# Nanobody variants against a Trm112 family protein

The target was a Trm112 family protein from Nitrospirota.

Target sequence: MVRDIVSDAAGKKVNLDKDLLAILCCPETKQAVALADEQLIQKVNGAIERGALKNKAHKPVTEKLDGGLIRSDNKILYPVREDIPVMLIDEGIPLDQVS

Starting nanobody, numbered sequentially along the chain: EVQVVESGGGLVQPGGSLRLSCAASGFTDTTIYYLLAWYRQAPGNQHERVAIIYVGGRAIYPDSVKGRFTISRDNAKNTGYLQMNSLKSEDTAVYYCARILFYGSGGGDQYYWGQGTQVTVSS

Co-folded model of the target and the binder:
């Protein structure tokens, strides 16, 4: 990947193609995903800013999100950065870290 | 294995136009959804995305090229294009085509790149 970008996307609305959303699912469980609301993204970005958030690989999440795809059980959030969903198991963000 | 090849770069005067092409090969599953994007990098600078296009044809551009660059795709030919008009000296860079694949279930590499094509805008 030639992309080397840190993006501050707080408050930015993400608009993904609906045909793309229709094919996406959780890479681990195959459960449906949907675009997360801005309130959740603001909470997650606040936790990132405080250094309090880890992904499923137990690595700190240091880059704020433009948006996210929430799994249907509301337990995992997959990042959306620069209009591109990150659909990798290890990049999933367990939401039990965000209250 | 998916391979991506960019072409169409060259030397052009300011105000001129170029059309870049992005061909892919080794793609055996035509039902896989992918995004097509163009990035550029000048020596000493960070990479910049200059266009991205969804399968349905919606495209996104940064302000630096909006109104001058147009991304398109021909899904039947598995080929993408970048039409660059009103070129400026600051557009001088190596241009890369990226295909960003989604398999539905995840898995596999998500990004595929070409070797790039040089665009030089000089009077």
């Amino acid at each position: 990947m030639v992309r080397d970008i840190v993006s501050d996307a707080a408050g930015k609305k993400v608009n993904l193609d609906k045909d793309l959303l229709a094919i996406l699912c959780c890479p681990e469980t195959k459960q449906a995903v949907a675009l997360a609301d801005e309130q959740l993204i603001q909470k997650v970005n606040g936790a990132i800013e405080r250094g309090a958030l880890k992904n499923k690989a137990h690595k700190p999440v240091t880059e704020k999100l433009d948006g996210g795809l929430i799994r249907s059980d509301n337990k995992i959030l997959y990042p959306v950065r620069e209009d591109i969903p990150v659909m990798l198991i290890d990049e999933g963000i367990p939401l039990d870290q965000v209250s | 294995e998916v391979q991506v090849v960019e072409s169409g770069g060259g030397l052009v005067q300011p105000g001129g136009s170029l059309r870049l092409s992005c061909a892919a090969s080794g793609f055996t599953d035509t039902t896989i959804y992918y995004l097509l994007a163009w990035y550029r990098q000048a020596p000493g600078n960070q990479h910049e995305r200059v266009a991205i296009i969804y399968v349905g044809g919606r495209a996104i551009y940064p302000d630096s090229v909006k109104g001058r660059f147009t991304i398109s795709r021909d899904n039947a030919k598995n080929t993408g294009y970048l039409q660059m008009n009103s070129l400026k000296s600051e557009d001088t860079a190596v241009y890369y085509c990226a295909r960003i694949l989604f398999y539905g279930s995840g898995g596999g590499d998500q990004y595929y790149w070409g070797q790039g094509t040089q665009v030089t805008v000089s009077s």

All structures and effects on binding were computed, not measured.

## Arg58Val and Gly104Leu

Binder Arg58 (CDR2) lay against target Asn15 and hydrogen-bonded to its backbone, while Gly104 (CDR3) grazed target Ile23 and Cys25. Carrying Arg58Val and Gly104Leu, the binder was predicted to bind far worse than the start, which remained the working design. No reliable pose emerged. A lost hydrogen bond or crowding by leucine could be responsible.

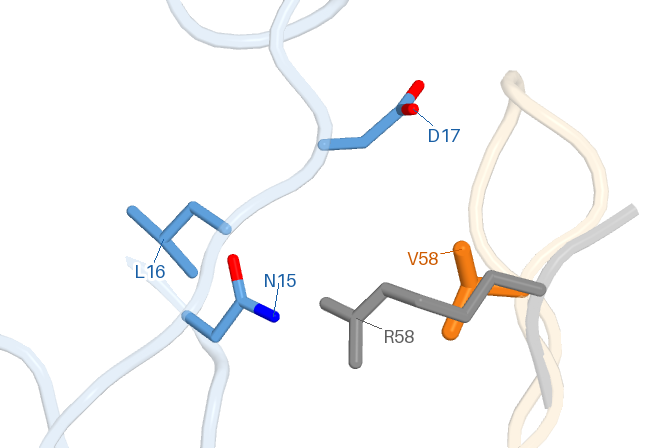
Arg58Val overlaid on the earlier pose, with the old side chain gray, the new one orange, and target Asn15, Leu16 and Asp17 blue. In every panel, a dashed line is a polar contact in that particular model; the description keeps to bonds found in a majority of the models.

## Ile60Leu and Ser105Pro

Binder Ile60 (CDR2) contacted target Asp83, and Ser105 (CDR3) contacted target Lys30. Introducing Ile60Leu and Ser105Pro sharply lowered predicted binding, and both were dropped. The candidate could not be placed confidently, perhaps because proline restricted the CDR3 backbone, although the mutations were not separated.

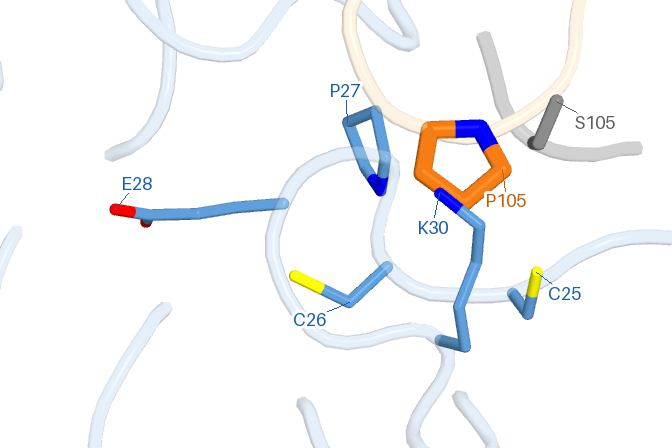
Ser105Pro on the earlier pose, near target Cys25, Pro27 and Lys30.

## Arg58Phe and Ser105Phe

Phenylalanines replaced the binder residues touching target Asn15 and Lys30. The predicted affinity conferred by this pair fell far below that of the working design. The pose was uncertain; bulky rings may suit these polar neighbors poorly.

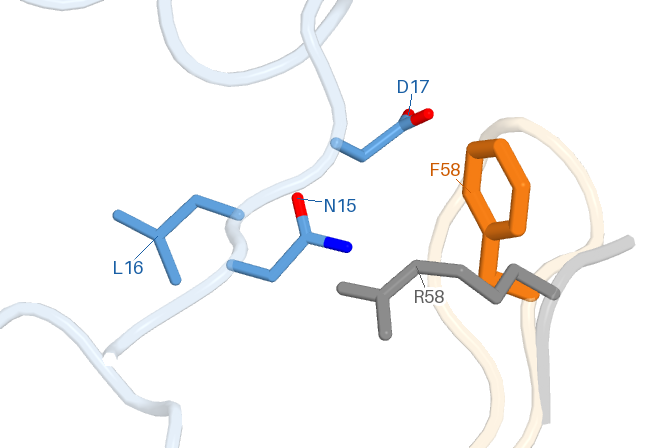
Arg58Phe on the earlier pose, beside target Asn15, Leu16 and Asp17.

## Tyr111Asp

Binder Tyr111 (CDR3) only brushed target Ile84. With Tyr111Asp, the binder was expected to bind much less readily. No dependable pose was found. So slight a contact does not explain the loss; the ring may have supported the loop's shape.

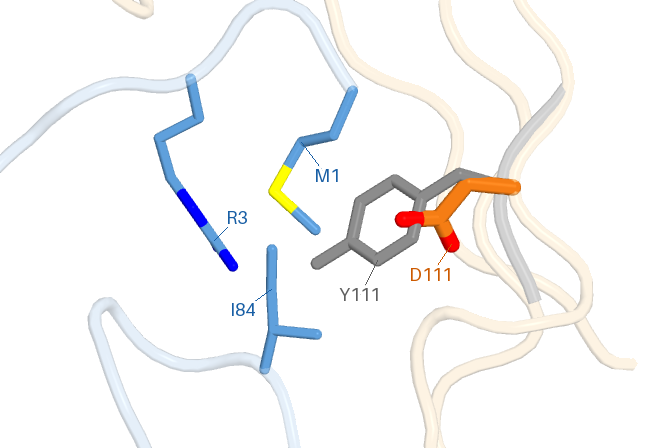
Tyr111Asp on the earlier pose, with target Met1, Arg3 and Ile84.

## Val55Arg and Ile60Leu

In CDR2, Val55 grazed target Asp17 and Ile60 rested against target Asp83. When the binder took on Val55Arg and Ile60Leu, its modelled engagement was enhanced, and this candidate became the working design. Arg55 formed a salt bridge with target Asp19 and Leu60 kept the Asp83 contact, while binder Tyr33 lost its hydrogen bond to target Asp17. The new charge pair plausibly helped, though it was not tested alone. Leucine's acceptance here suggests that proline caused the earlier loss with Ile60Leu and Ser105Pro.

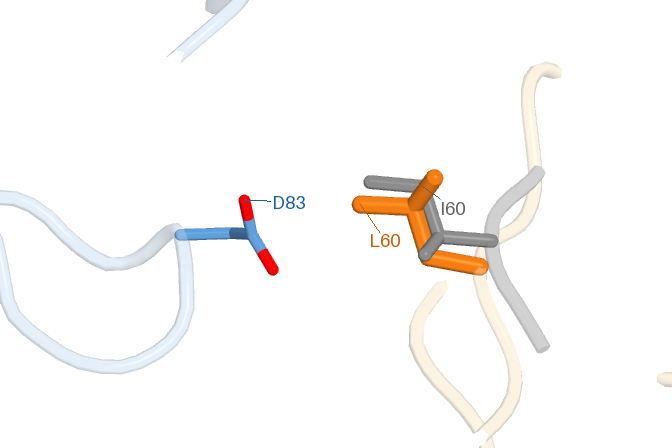
Ile60Leu beside target Asp83.

## Leu60Ile and Asp109Glu

Binder Leu60 touched target Asp83, whereas Asp109 (CDR3) had no stable target partner. The Leu60Ile, Asp109Glu mutant was predicted to bind more avidly than the working design and replaced it. The restored Ile60 still met Asp83. Glu109 lay along target Val86, Met87 and Leu88 and hydrogen-bonded to the Met87 backbone, while binder Ser105 ceased packing against target Lys30. Glutamate's extra methylene probably supplied the reach, although the gain belongs to the pair.

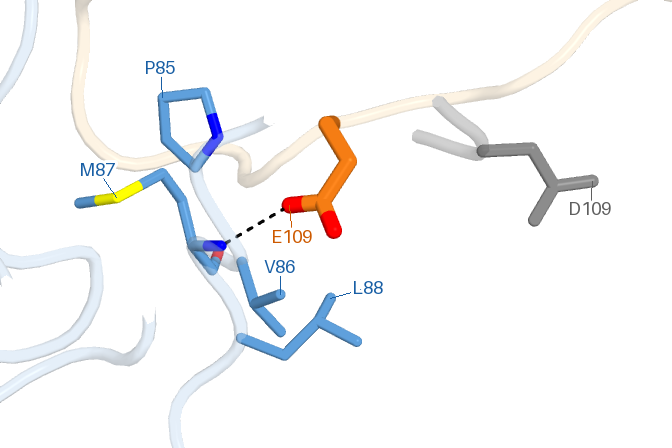
Asp109Glu with target Pro85 to Leu88, the old binder overlaid on the new pose.

## Tyr54Ser and Arg58Tyr

Binder Tyr54 (CDR2) sat against target Leu16, Asp17 and Leu20 and hydrogen-bonded to the Asp83 backbone. Binder Arg58 held target Asn15 and now also formed a salt bridge with Asp17. Carrying Tyr54Ser and Arg58Tyr, the binder was severely impaired in computed binding. It lacked a credible pose, plausibly because aromatic packing and a charge pair vanished together.

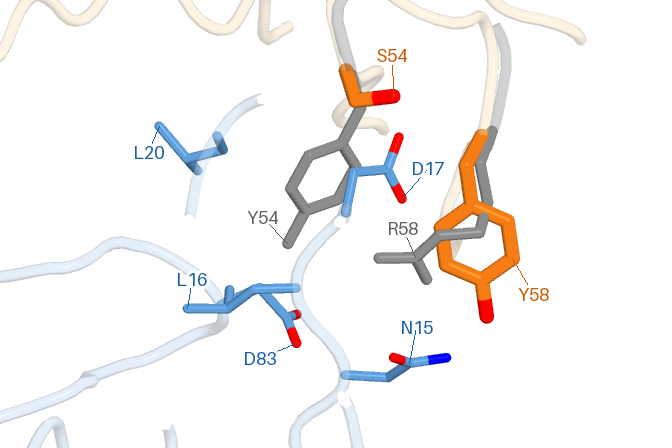
Tyr54Ser and Arg58Tyr on the earlier pose, with target Asn15, Leu16, Asp17, Leu20 and Asp83.

## Ser105Asp

Binder Ser105 now only skimmed target Cys25 and Lys30. Introducing Ser105Asp raised predicted binding, and the mutation was carried forward. Asp105 touched the same residues just as lightly, so direct contacts do not explain the gain. Longer-range attraction to Lys30 is one possibility.

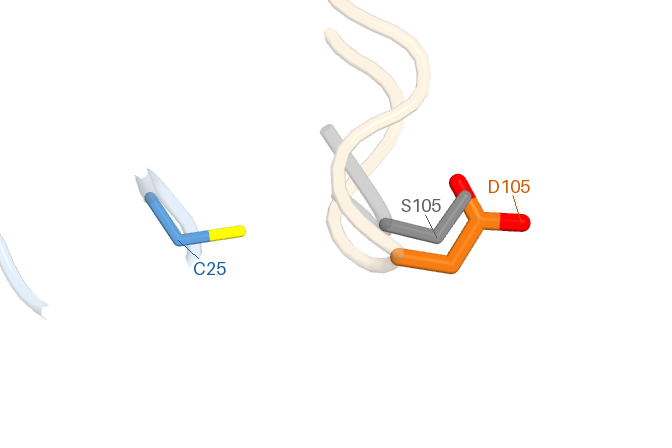
Ser105Asp beside target Cys25.

## Ile60Glu and Glu109Leu

Binder Ile60 contacted target Asp83, and binder Glu109 engaged target Val86 to Leu88. The computed affinity conferred by Ile60Glu and Glu109Leu trailed that of the working design by a wide margin. No reliable pose resulted. Glutamate may have repelled Asp83, and leucine's side chain cannot form hydrogen bonds.

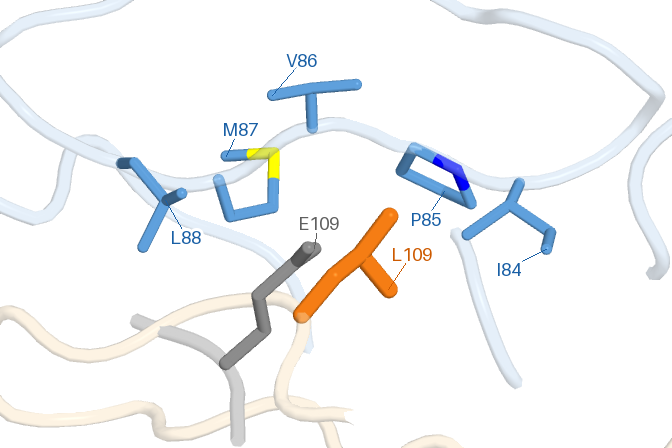
Glu109Leu on the earlier pose, along target Ile84 to Leu88.

## Arg58Tyr and Tyr111Leu

Binder Arg58 engaged target Asn15 and Asp17, while binder Tyr111 lightly touched target Ile84. Given Arg58Tyr and Tyr111Leu, the binder was predicted to bind far less readily. Its placement was uncertain, as with every Arg58 replacement. This suggests that arginine's polar contacts mattered, but another mutation always accompanied their removal.

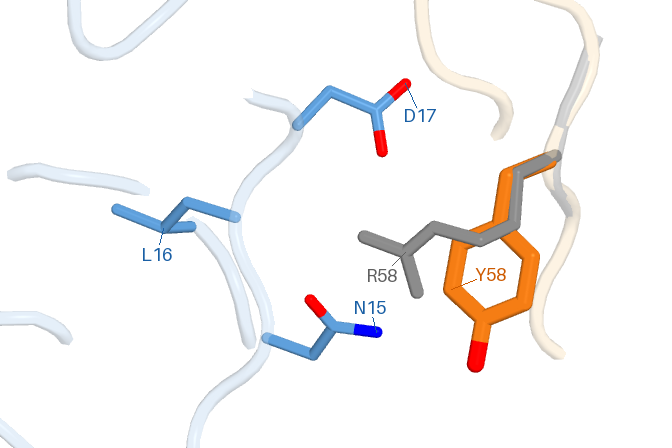
Arg58Tyr on the earlier pose, near target Asn15, Leu16 and Asp17.

## Tyr54Asn

Binder Tyr54 spanned target Leu16, Asp17, Leu20 and the Asp83 backbone. When the binder took on Tyr54Asn alone, its modelled engagement was greatly impaired. It adopted a different pose, with Asn54 contacting target Ile23 and Cys25 and hydrogen-bonding to the Ile23 backbone. The small amide probably could not bridge the two target segments as tyrosine had.

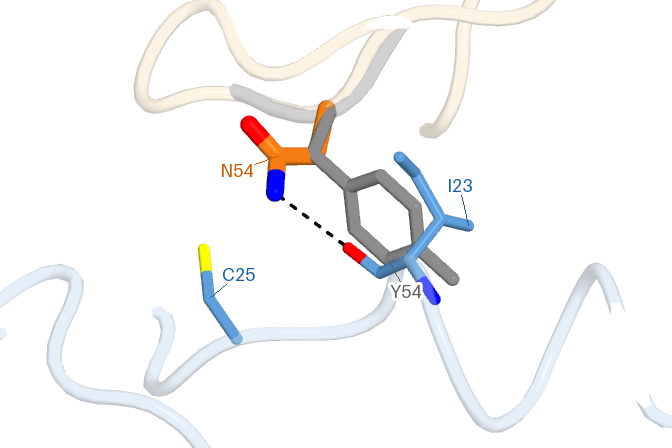
Tyr54Asn with target Ile23 and Cys25, the old binder overlaid on the new pose.

## Tyr33Met and Ile60Arg

Binder Tyr33 (CDR1) covered the target's helical Asp19, Leu20 and Ile23 and hydrogen-bonded to Asp19; binder Ile60 met target Asp83. The Tyr33Met, Ile60Arg mutant was expected to bind far less avidly than the working design. It could not be positioned confidently. Methionine lacks the ring and hydroxyl, and arginine may have fitted poorly despite the neighboring acid.

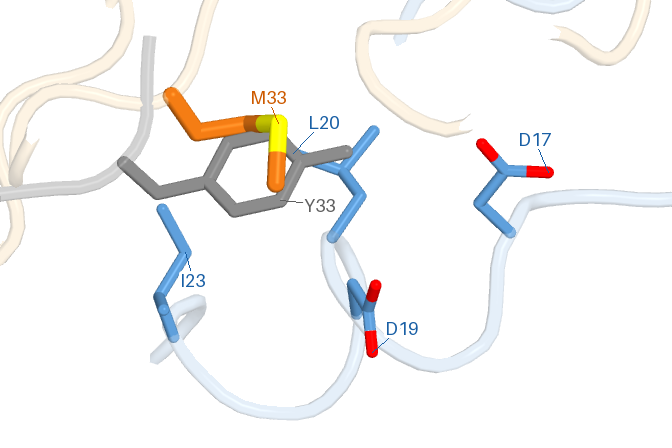
Tyr33Met with target Asp17, Asp19, Leu20 and Ile23.

## Glu109Gln

Binder Glu109 lay along target Val86 to Leu88, hydrogen-bonded to the Met87 backbone. Carrying Glu109Gln, the binder was essentially unchanged in predicted binding, and glutamate was retained. Gln109 hydrogen-bonded to the backbones of target Pro85 and Met87 and contacted Val86 and Leu88. Length and hydrogen bonding therefore seemed more important here than charge.

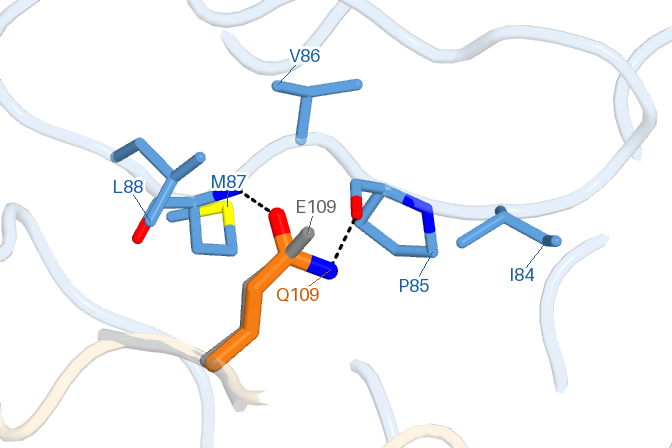
Glu109Gln along target Ile84 to Leu88.

## Glu109Trp

The same binder glutamate, beside target Val86 to Leu88, was changed to tryptophan. Introducing Glu109Trp greatly lowered computed binding. The pose shifted, with Trp109 against target Leu20, Ile84 and Pro85 and hydrogen-bonded to the Pro85 backbone. Binder Phe102 lost target Leu20 and Pro85, and binder Arg58 lost its salt bridge. The indole apparently displaced Phe102, and new contacts from binder Ile32 and Tyr33 did not compensate.

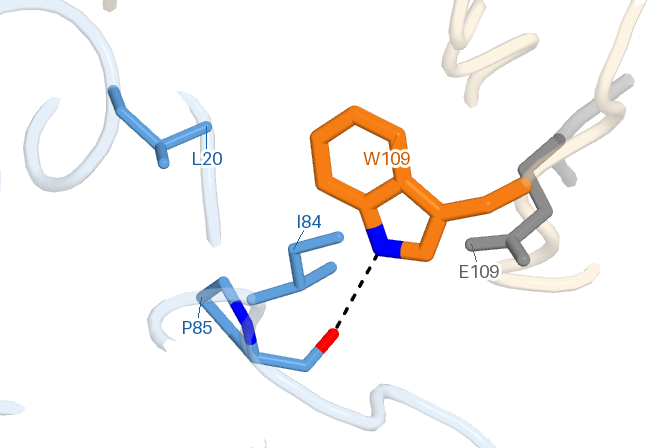
Glu109Trp with target Leu20, Ile84 and Pro85, the old binder overlaid on the new pose.

## Ile60His and Ile100Leu

Binder Ile60 rested on target Asp83, and Ile100 (CDR3) on target Ile84. The predicted affinity conferred by Ile60His and Ile100Leu lagged far behind that of the working design. Leu100 kept its contact, but His60 scarcely reached Asp83. Binder Tyr33 switched its hydrogen bond from target Asp19 to Asp17, and binder Arg58 lost its salt bridge. Either shape change may have unsettled this network.

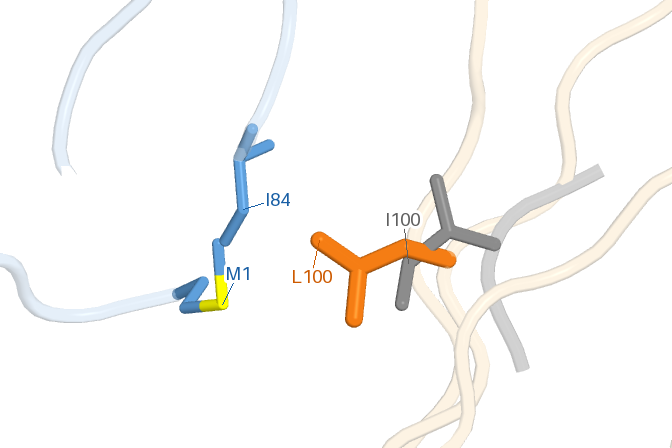
Ile100Leu with target Met1 and Ile84.

## Ile52Pro and Gly104Lys

Binder Ile52 (CDR2) contacted target Ile84, while binder Gly104 grazed target Ile23 and Cys25. With Ile52Pro and Gly104Lys, the binder was modelled as binding much less readily. Lys104 lay against Ile23, but Pro52 made no lasting target contact. Binder Arg49 moved its salt bridge from target Asp83 to Glu82, and binder Tyr54 lost target Leu20. Proline may have distorted CDR2, though lysine could have contributed.

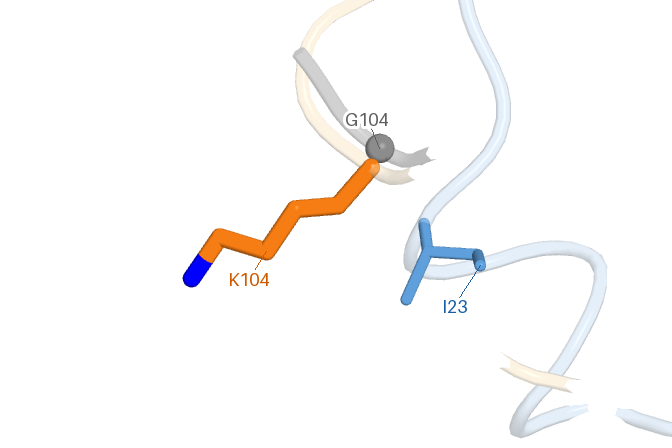
Gly104Lys beside target Ile23.

## Val55Arg, Ser105Asp and Asp109Glu together

The best design carried these three mutations. It was predicted to bind far better than the start, with moderate confidence in the modelled interface.

Final sequence: EVQVVESGGGLVQPGGSLRLSCAASGFTDTTIYYLLAWYRQAPGNQHERVAIIYRGGRAIYPDSVKGRFTISRDNAKNTGYLQMNSLKSEDTAVYYCARILFYGDGGGEQYYWGQGTQVTVSS

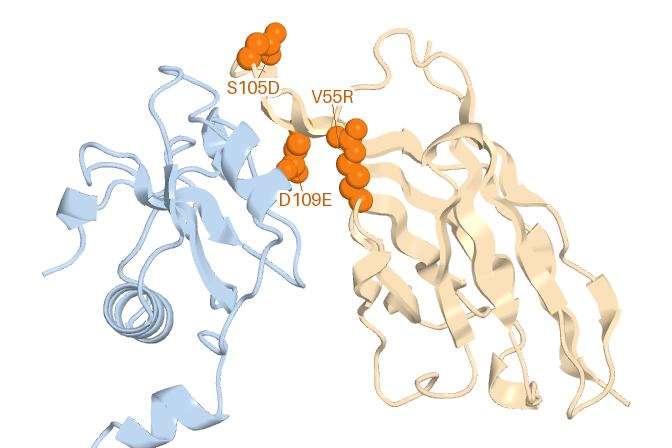
The final complex, with the target pale blue, the binder pale orange, and side chains differing from the start as orange spheres.

The predictions favored aromatic binder residues around target Leu20 (Tyr33, Tyr54 and Phe102) and aliphatic ones around target Ile84 (Leu35, Ile52 and Ile100), although only Tyr54 among these was mutated alone. Binder Arg49 and Arg58 paired with target Asp83 and Asp17, respectively. The role of binder Arg55 was less clear, since its salt bridge was not among the final contacts.

Elsewhere on the binder, the predictions favored isoleucine or leucine at 60, aspartate at 105, tyrosine at 111, and glutamate or glutamine at 109 to reach the target's Met87 backbone. They disfavored small polar residues at 54, tryptophan at 109 and aspartate at 111. On the weaker evidence of paired mutations, they also argued against replacing Arg58, enlarging Gly104, placing a charge at 60, or putting proline at 52 or 105.